# Nanobody mutants against an anti-sigma factor antagonist

The target is an anti-sigma factor antagonist from Pseudonocardiaceae.

Target sequence: MTDGNEPPTTRISDSPGSSTVHVELVSNDEGRITLCGEIDHGVAPQLDDALDQLLAEGADRLVVDFQRLSFFDSACISALVRAHARVTERGGTVKLVNVDQYAHRVLQISGLLPLFDIEPET

Starting nanobody, numbered sequentially along its chain: EVQVVESGGGLVQPGGSLRLSCAASGFSSNSIINNMGWYRQAPGNQHERVAIISSAGITNYPDSVKGRFTISRDNAKNTGYLQMNSLKSEDTAVYYCATAVIDIDGNGYAYWGQGTQVTVSS

A model of the two together, with the target as the first chain:
Amino acid sequence: MTDGNEPPTTRISDSPGSSTVHVELVSNDEGRITLCGEIDHGVAPQLDDALDQLLAEGADRLVVDFQRLSFFDSACISALVRAHARVTERGGTVKLVNVDQYAHRVLQISGLLPLFDIEPET
Amino acid sequence: EVQVVESGGGLVQPGGSLRLSCAASGFSSNSIINNMGWYRQAPGNQHERVAIISSAGITNYPDSVKGRFTISRDNAKNTGYLQMNSLKSEDTAVYYCATAVIDIDGNGYAYWGQGTQVTVSS
């Protein structure tokens, strides 16, 4: 168990069941945020933090990767809308990739489909 | 209650033009960010962004419409417009106007209307 401000025990691990958000600057202008596990109220702020980092580094194309996402709730949905709004305010774009049928349905029911460029899971 | 209403769709021949309008109303509080965008969906396809304009007037277009579509807004009327020129058969879709808002409390919200049909057919 880690002490301090870190989220649950496996933040630095890609193990199944870990819930975390990874961030990577893919190129000078493209950033990638990978959603892992269950993104709820406790984890969703990590998406905001990841975006802060990418915007500070000059990224204007955001890719949010759903490949390892198992569950997300209203907190994650709100964070995705914030990400879209913050990126597009600066003239950038947000793409969601590896969106499976479950995530697509949640986005559809939540009314987010019109906002994003979406690539389905291959 | 927040309302987003699209209008201006219709049937047009290839090479023709249409202008879509988006009226947004009913916002109950100050927003920090209020972006408007146009998205489209053809049968059997996923939603595609076609234009976004920030509250400051910064625009973004995908390559598929760049040079042919122009988004604009009238902030006083909270109304957005999409001028579509040189229309092609692949532009046939339901077009949705959407807004992405971050309110003063930091919450993210998305709103859109029922869509307006654009059909490009010879």

All structures and binding outcomes here are computed predictions, not laboratory measurements.

1. Problem: Is the CDR3 mutant G108D likely to gain or lose affinity? Solution: It is likely to lose affinity, so the starting design stays. The binder's Gly108 makes a backbone hydrogen bond to Ser78 on a target helix, whereas the mutant cannot be placed reliably. A backbone this close to the helix may leave little room for a side chain.

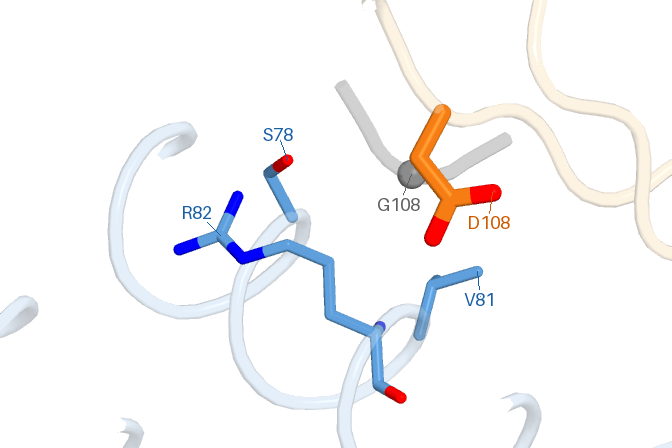
G108D laid onto the earlier pose, with the old residue gray, the new one orange, and target Ser78, Val81 and Arg82 blue. The close-ups each come from a single predicted structure, whose polar contacts are dashed; the text counts only contacts that most of the models share.

2. Problem: If we introduce A56G in CDR2, should we expect the binder to improve? Solution: Yes, improvement is expected, and A56G is carried forward. Ala56 only grazes target Glu89, while Gly56 hydrogen-bonds to it through the backbone. The binder's Asn34 and Asn35 gain contact with target Ala85 and His84, respectively, although its Ile33 loses its packing. Glycine permits backbone angles that alanine disfavors, which may let the loop settle against Glu89.

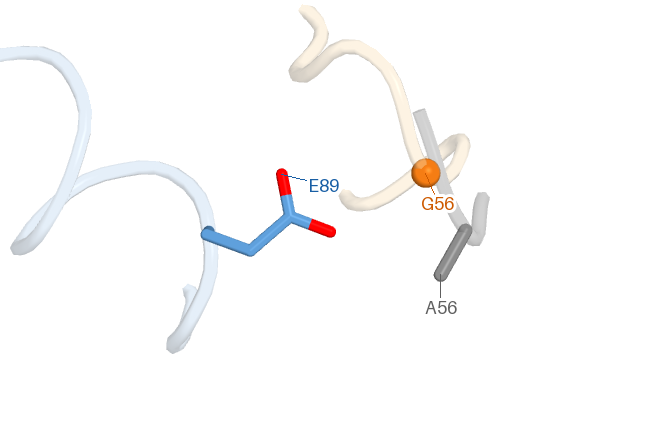
A56G with target Glu89.

3. Problem: Might the CDR3 mutant V101D bind more poorly? Solution: Yes, poorer binding is expected. Val101 makes only marginal contact with target Val81, yet the mutant has no dependable pose. So slight a contact explains little; perhaps the charge disturbs the loop or is costly to bury near a nonpolar surface.

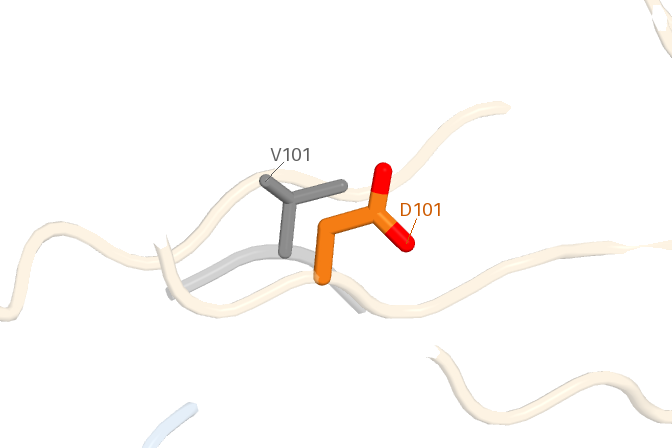
V101D, with no target residue near enough to draw.

4. Problem: Relative to the best design so far, would N107G in CDR3 raise or lower binding? Solution: It is predicted to lower it. Both asparagine and glycine just brush target Ser78 and Arg82, and the binder's Ser55 even gains a backbone hydrogen bond to target Glu89. The contacts do not explain the decline, though glycine may make this loop too flexible.

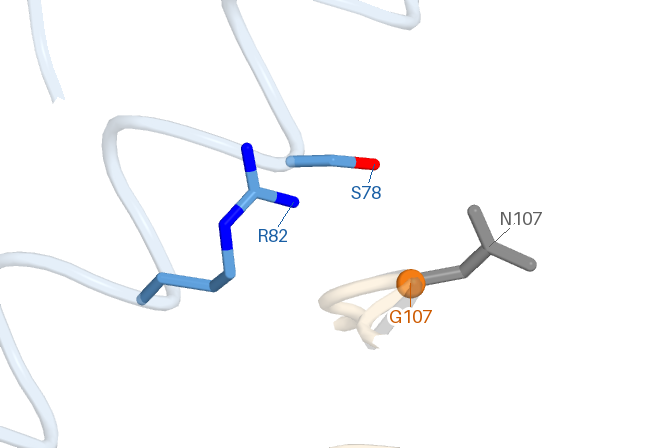
N107G with target Ser78 and Arg82.

5. Problem: Assess whether the CDR2 mutant G56R is likely to gain or lose affinity. Solution: A loss is predicted. Arg56 packs against target Glu89 and forms a salt bridge with it, but the backbone hydrogen bond of Gly56 disappears, as does the bond from binder Asn35 to the backbone of target His84. Pairing opposite charges apparently does not make up for the fit that glycine allows.

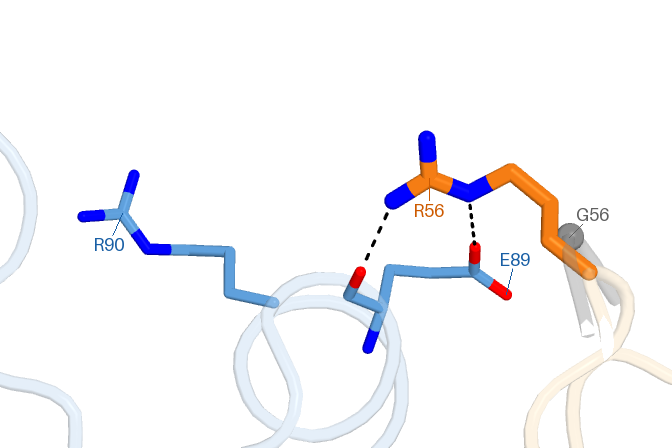
G56R with target Glu89 and Arg90.

6. Problem: If we introduce I58N in CDR2, should we expect improvement? Solution: No, expect a large decline. Ile58 lightly touches target Thr88 through Gly91, where the helix gives way to a loop, and the mutant finds no convincing pose. These faint contacts hardly account for the size of the effect, so isoleucine may be supporting the shape of CDR2.

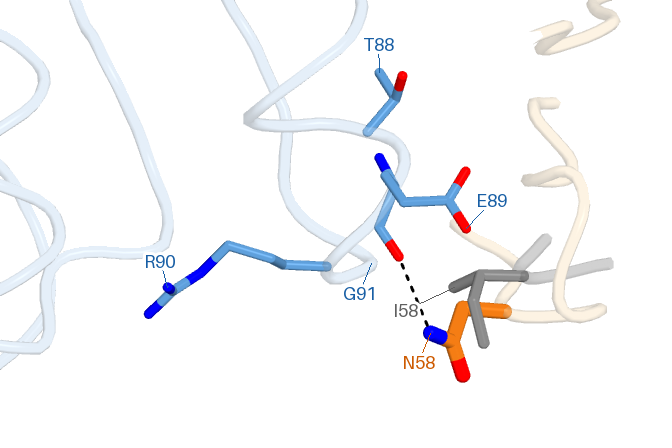
I58N with target Thr88, Glu89, Arg90 and Gly91.

7. Problem: Might the CDR3 mutant G108I bind more poorly? Solution: Yes, far poorer binding is expected. Gly108 bonds through its backbone to target Ser78, but with isoleucine the complex becomes uncertain. Since a charged and a hydrophobic replacement both fare badly, the position probably needs glycine's small size or backbone freedom.

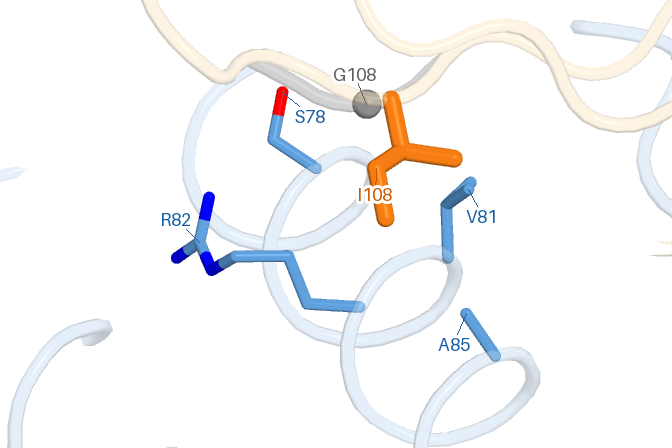
G108I laid onto the earlier pose, with target Ser78, Val81, Arg82 and Ala85.

8. Problem: Relative to the best design so far, would A110V in CDR3 raise or lower binding? Solution: It is predicted to raise it, and A110V joins A56G. Ala110 rests against target Leu112 and Leu115, and Val110 keeps only the latter. In the binder's framework, His47 now packs against target Pro114 and Trp112 bonds to the backbone of target Gly111, while binder Tyr39 and Asn35 give up contacts. The larger nonpolar side chain may suit this leucine patch and reseat the neighboring framework.

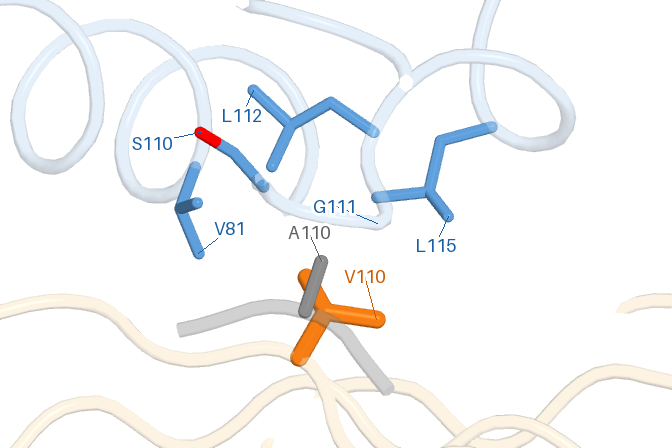
A110V with target Val81, Gly111, Leu112 and Leu115.

9. Problem: Assess whether the CDR2 mutant S54H is likely to gain or lose affinity. Solution: A large loss is predicted. Ser54 nestles against target Thr88 and Glu89 and hydrogen-bonds to the glutamate. No trustworthy pose emerges with histidine, whose ring is probably too bulky for a space that suits a hydroxyl.

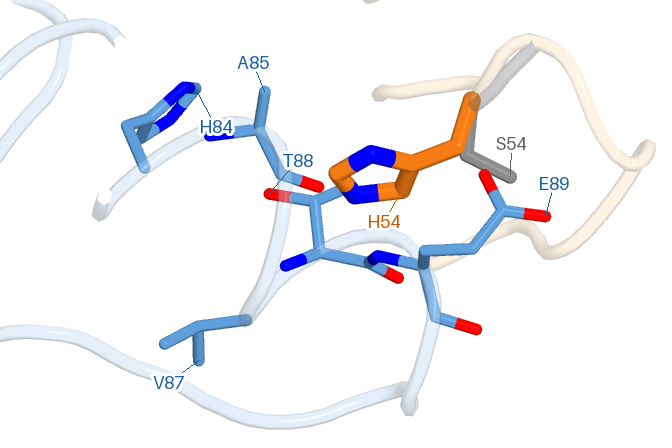
S54H laid onto the earlier pose, with target His84, Ala85, Thr88 and Glu89.

10. Problem: If we introduce I102S in CDR3, should we expect the binder to improve? Solution: No, expect a steep decline. Ile102 lies against target Arg82, whereas the serine mutant cannot be positioned with confidence. Arginine has a hydrocarbon stem beneath its charged tip, and serine is probably too short and polar to cover such a surface.

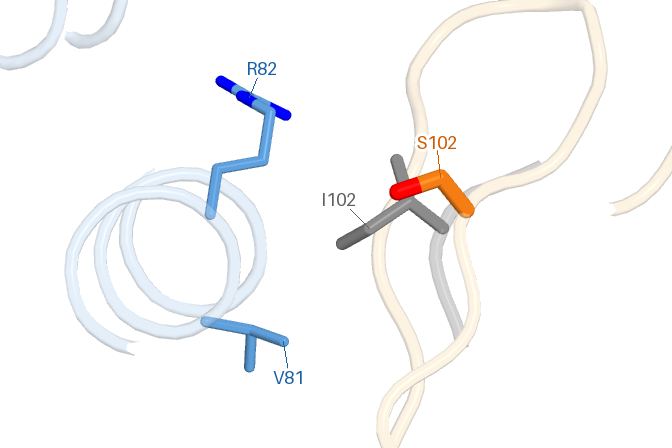
I102S with target Val81 and Arg82.

11. Problem: Might the CDR2 mutant I58T bind more poorly? Solution: No, predicted binding is similar, and Ile58 stays. In the best design so far, Ile58 packs against target Glu89. Thr58 preserves that packing and adds a hydrogen bond to the same residue's backbone, while binder Tyr39 regains target Leu115. Threonine branches at the beta carbon like isoleucine and unlike asparagine, suggesting that shape matters more here than polarity.

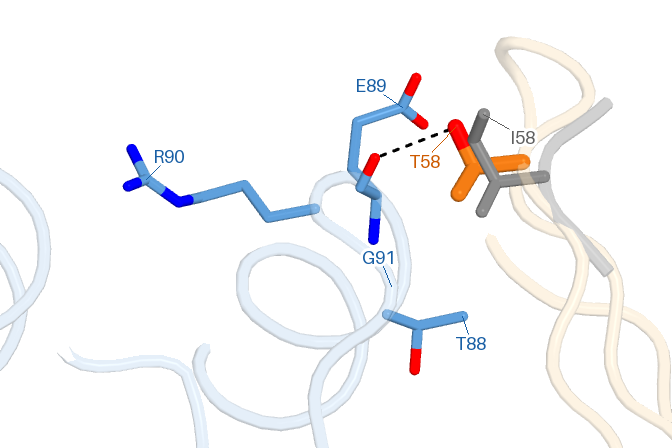
I58T with target Thr88, Glu89, Arg90 and Gly91.

12. Problem: Relative to the best design so far, would N35Y in CDR1 raise or lower binding? Solution: It is expected to lower it sharply. Asn35 sits against target His84, Ala85 and Thr88, hydrogen-bonding to the histidine and threonine. The mutant has no reliable pose, plausibly because tyrosine crowds the helix and cannot reproduce those close polar contacts.

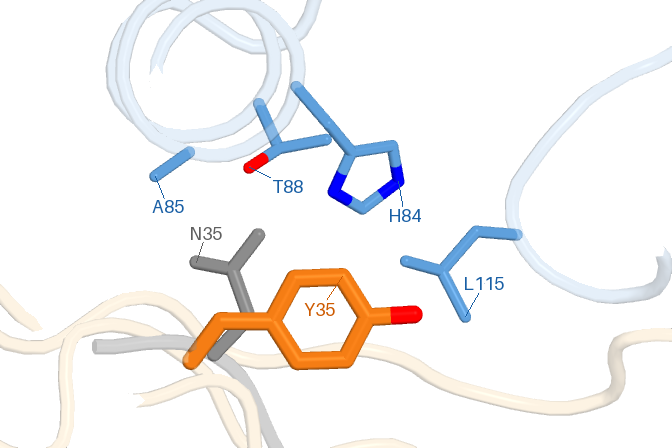
N35Y with target His84, Ala85, Thr88 and Leu115.

13. Problem: Assess whether the CDR2 mutant G56E is likely to gain or lose affinity. Solution: It is expected to lose affinity. The backbone hydrogen bond from Gly56 to target Glu89 gives way to a glancing contact. Among other shifts, binder Asn35 trades its bonds to target His84 and Thr88 for a bond to the Ala85 backbone. Like charges may repel, but alanine and arginine also trail glycine, so having any side chain may be the main cost.

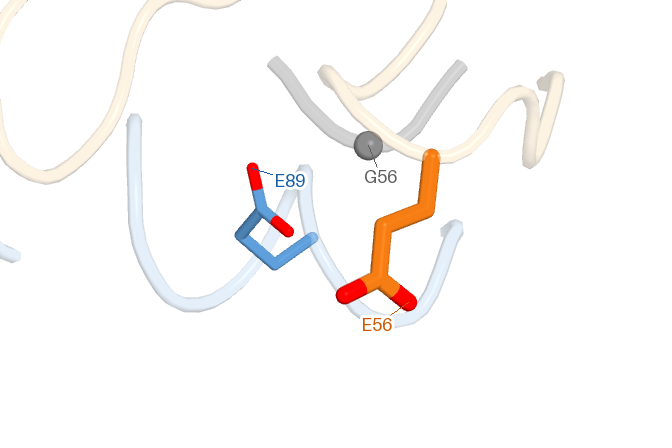
G56E with target Glu89.

14. Problem: If we introduce A100V in CDR3, should we expect improvement? Solution: Yes, improvement is expected, and A100V is carried forward. Ala100 scarcely reaches target Val81, whereas Val100 packs against target Ala85 and Leu115. Binder Ile33 and Tyr39 also gain packing, Asn35 switches hydrogen-bond partners, and Ser54 loses its bond to target Glu89 and its packing with Thr88. Valine's extra methyl groups probably fill a nonpolar gap.

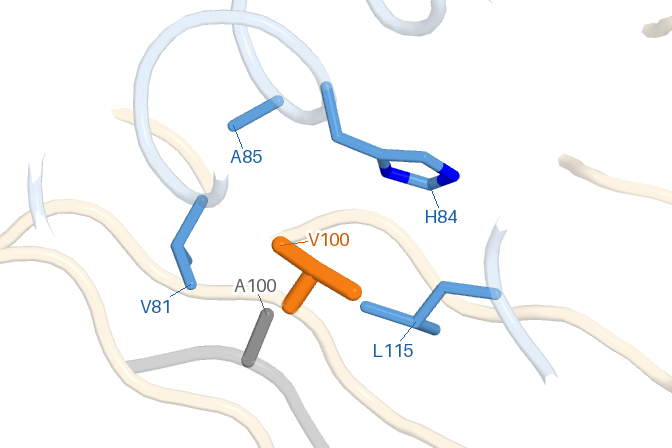
A100V with target Val81, His84, Ala85 and Leu115.

15. Problem: Might the CDR3 mutant I102F bind more poorly? Solution: Yes, much poorer binding is expected. Ile102 now spans target Arg82, Ala85 and Arg86, while Phe102 shifts to Val81, Arg82 and Ala85. Binder Ile33 loses its packing and Asn35 its bond to the target's Ala85 backbone, and new hydrogen bonds to target His84 and Glu89 apparently do not compensate. Together with the serine mutant, this suggests that both size and nonpolar character matter here.

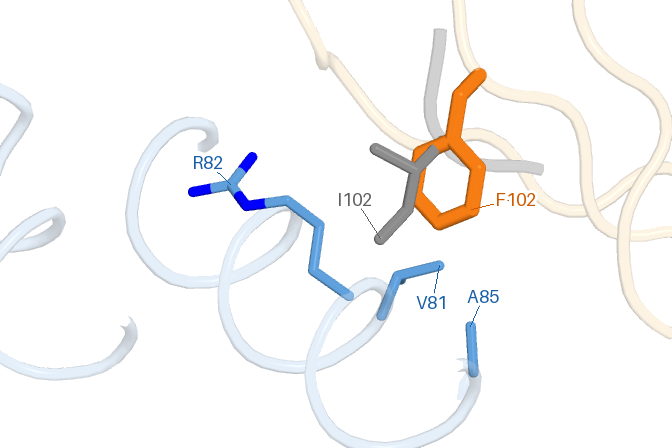
I102F, with the old binder laid onto the new pose beside target Val81, Arg82 and Ala85.

16. Problem: Relative to the best design so far, would I58Y in CDR2 raise or lower binding? Solution: It is predicted to lower it. Ile58 skims target Glu89, Arg90 and Gly91, but Tyr58 skims only Glu89, and binder Asn60 loses its hydrogen bond to the Gly91 backbone. The ring may hold CDR2 away from this target loop, consistent with a preference for compact, beta-branched residues.

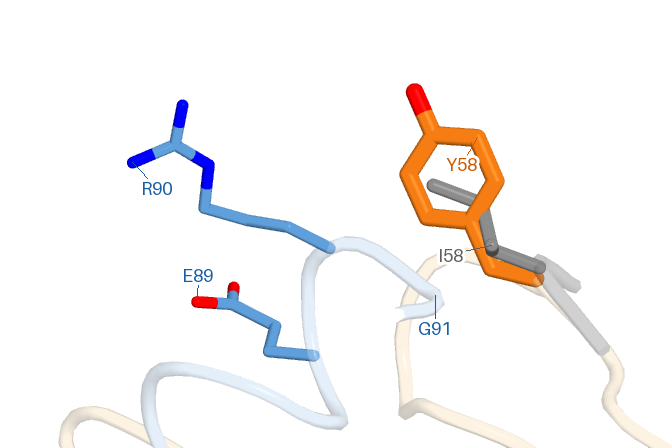
I58Y with target Glu89, Arg90 and Gly91.

The best design overall carries the mutations A56G, A100V and A110V. It is predicted to bind far better than the start, and its interface is modelled with confidence.

Final sequence: EVQVVESGGGLVQPGGSLRLSCAASGFSSNSIINNMGWYRQAPGNQHERVAIISSGGITNYPDSVKGRFTISRDNAKNTGYLQMNSLKSEDTAVYYCATVVIDIDGNGYVYWGQGTQVTVSS

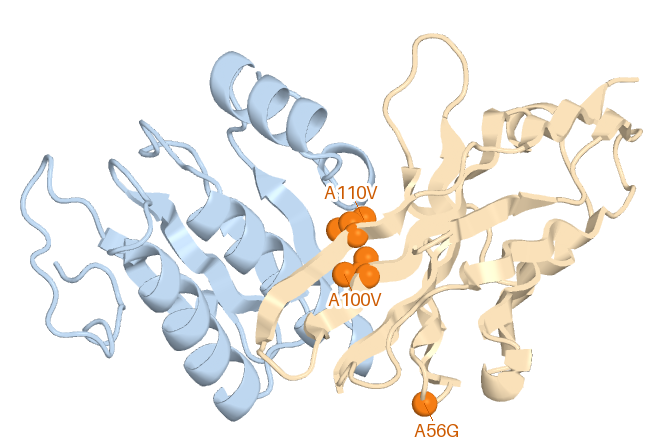
The final complex, with the target pale blue, the binder pale orange and the side chains that differ from the start as orange spheres.

The predictions favor a binder that covers the target's helical surface with medium-sized aliphatic side chains: Val100 and Val110 on the patch formed by target Val81, Ala85 and Leu115, and Ile102 across target Arg82, Ala85 and Arg86. Around target Thr88 and Glu89, they favor small polar residues at binder positions 35 and 54, glycine at 56, and isoleucine or threonine at 58. Glycine is also preferred at binder position 108, near target Ser78.

Other modelled contacts are untested by mutation. Binder Tyr39, His47 and Trp112 gather around target Pro114, binder Arg49 pairs with target Asp117, and binder Asn60 bonds to the backbone of target Gly91 and Gly92. The binder's Ile33 and Ile52 add packing along the helix.

The predictions argue against aromatic rings at binder positions 35, 54, 58 and 102, side chains at 56 and 108, and serine at 102. They also disfavor asparagine at 58, aspartate at 101 and glycine at 107, even though those positions make little contact with the target.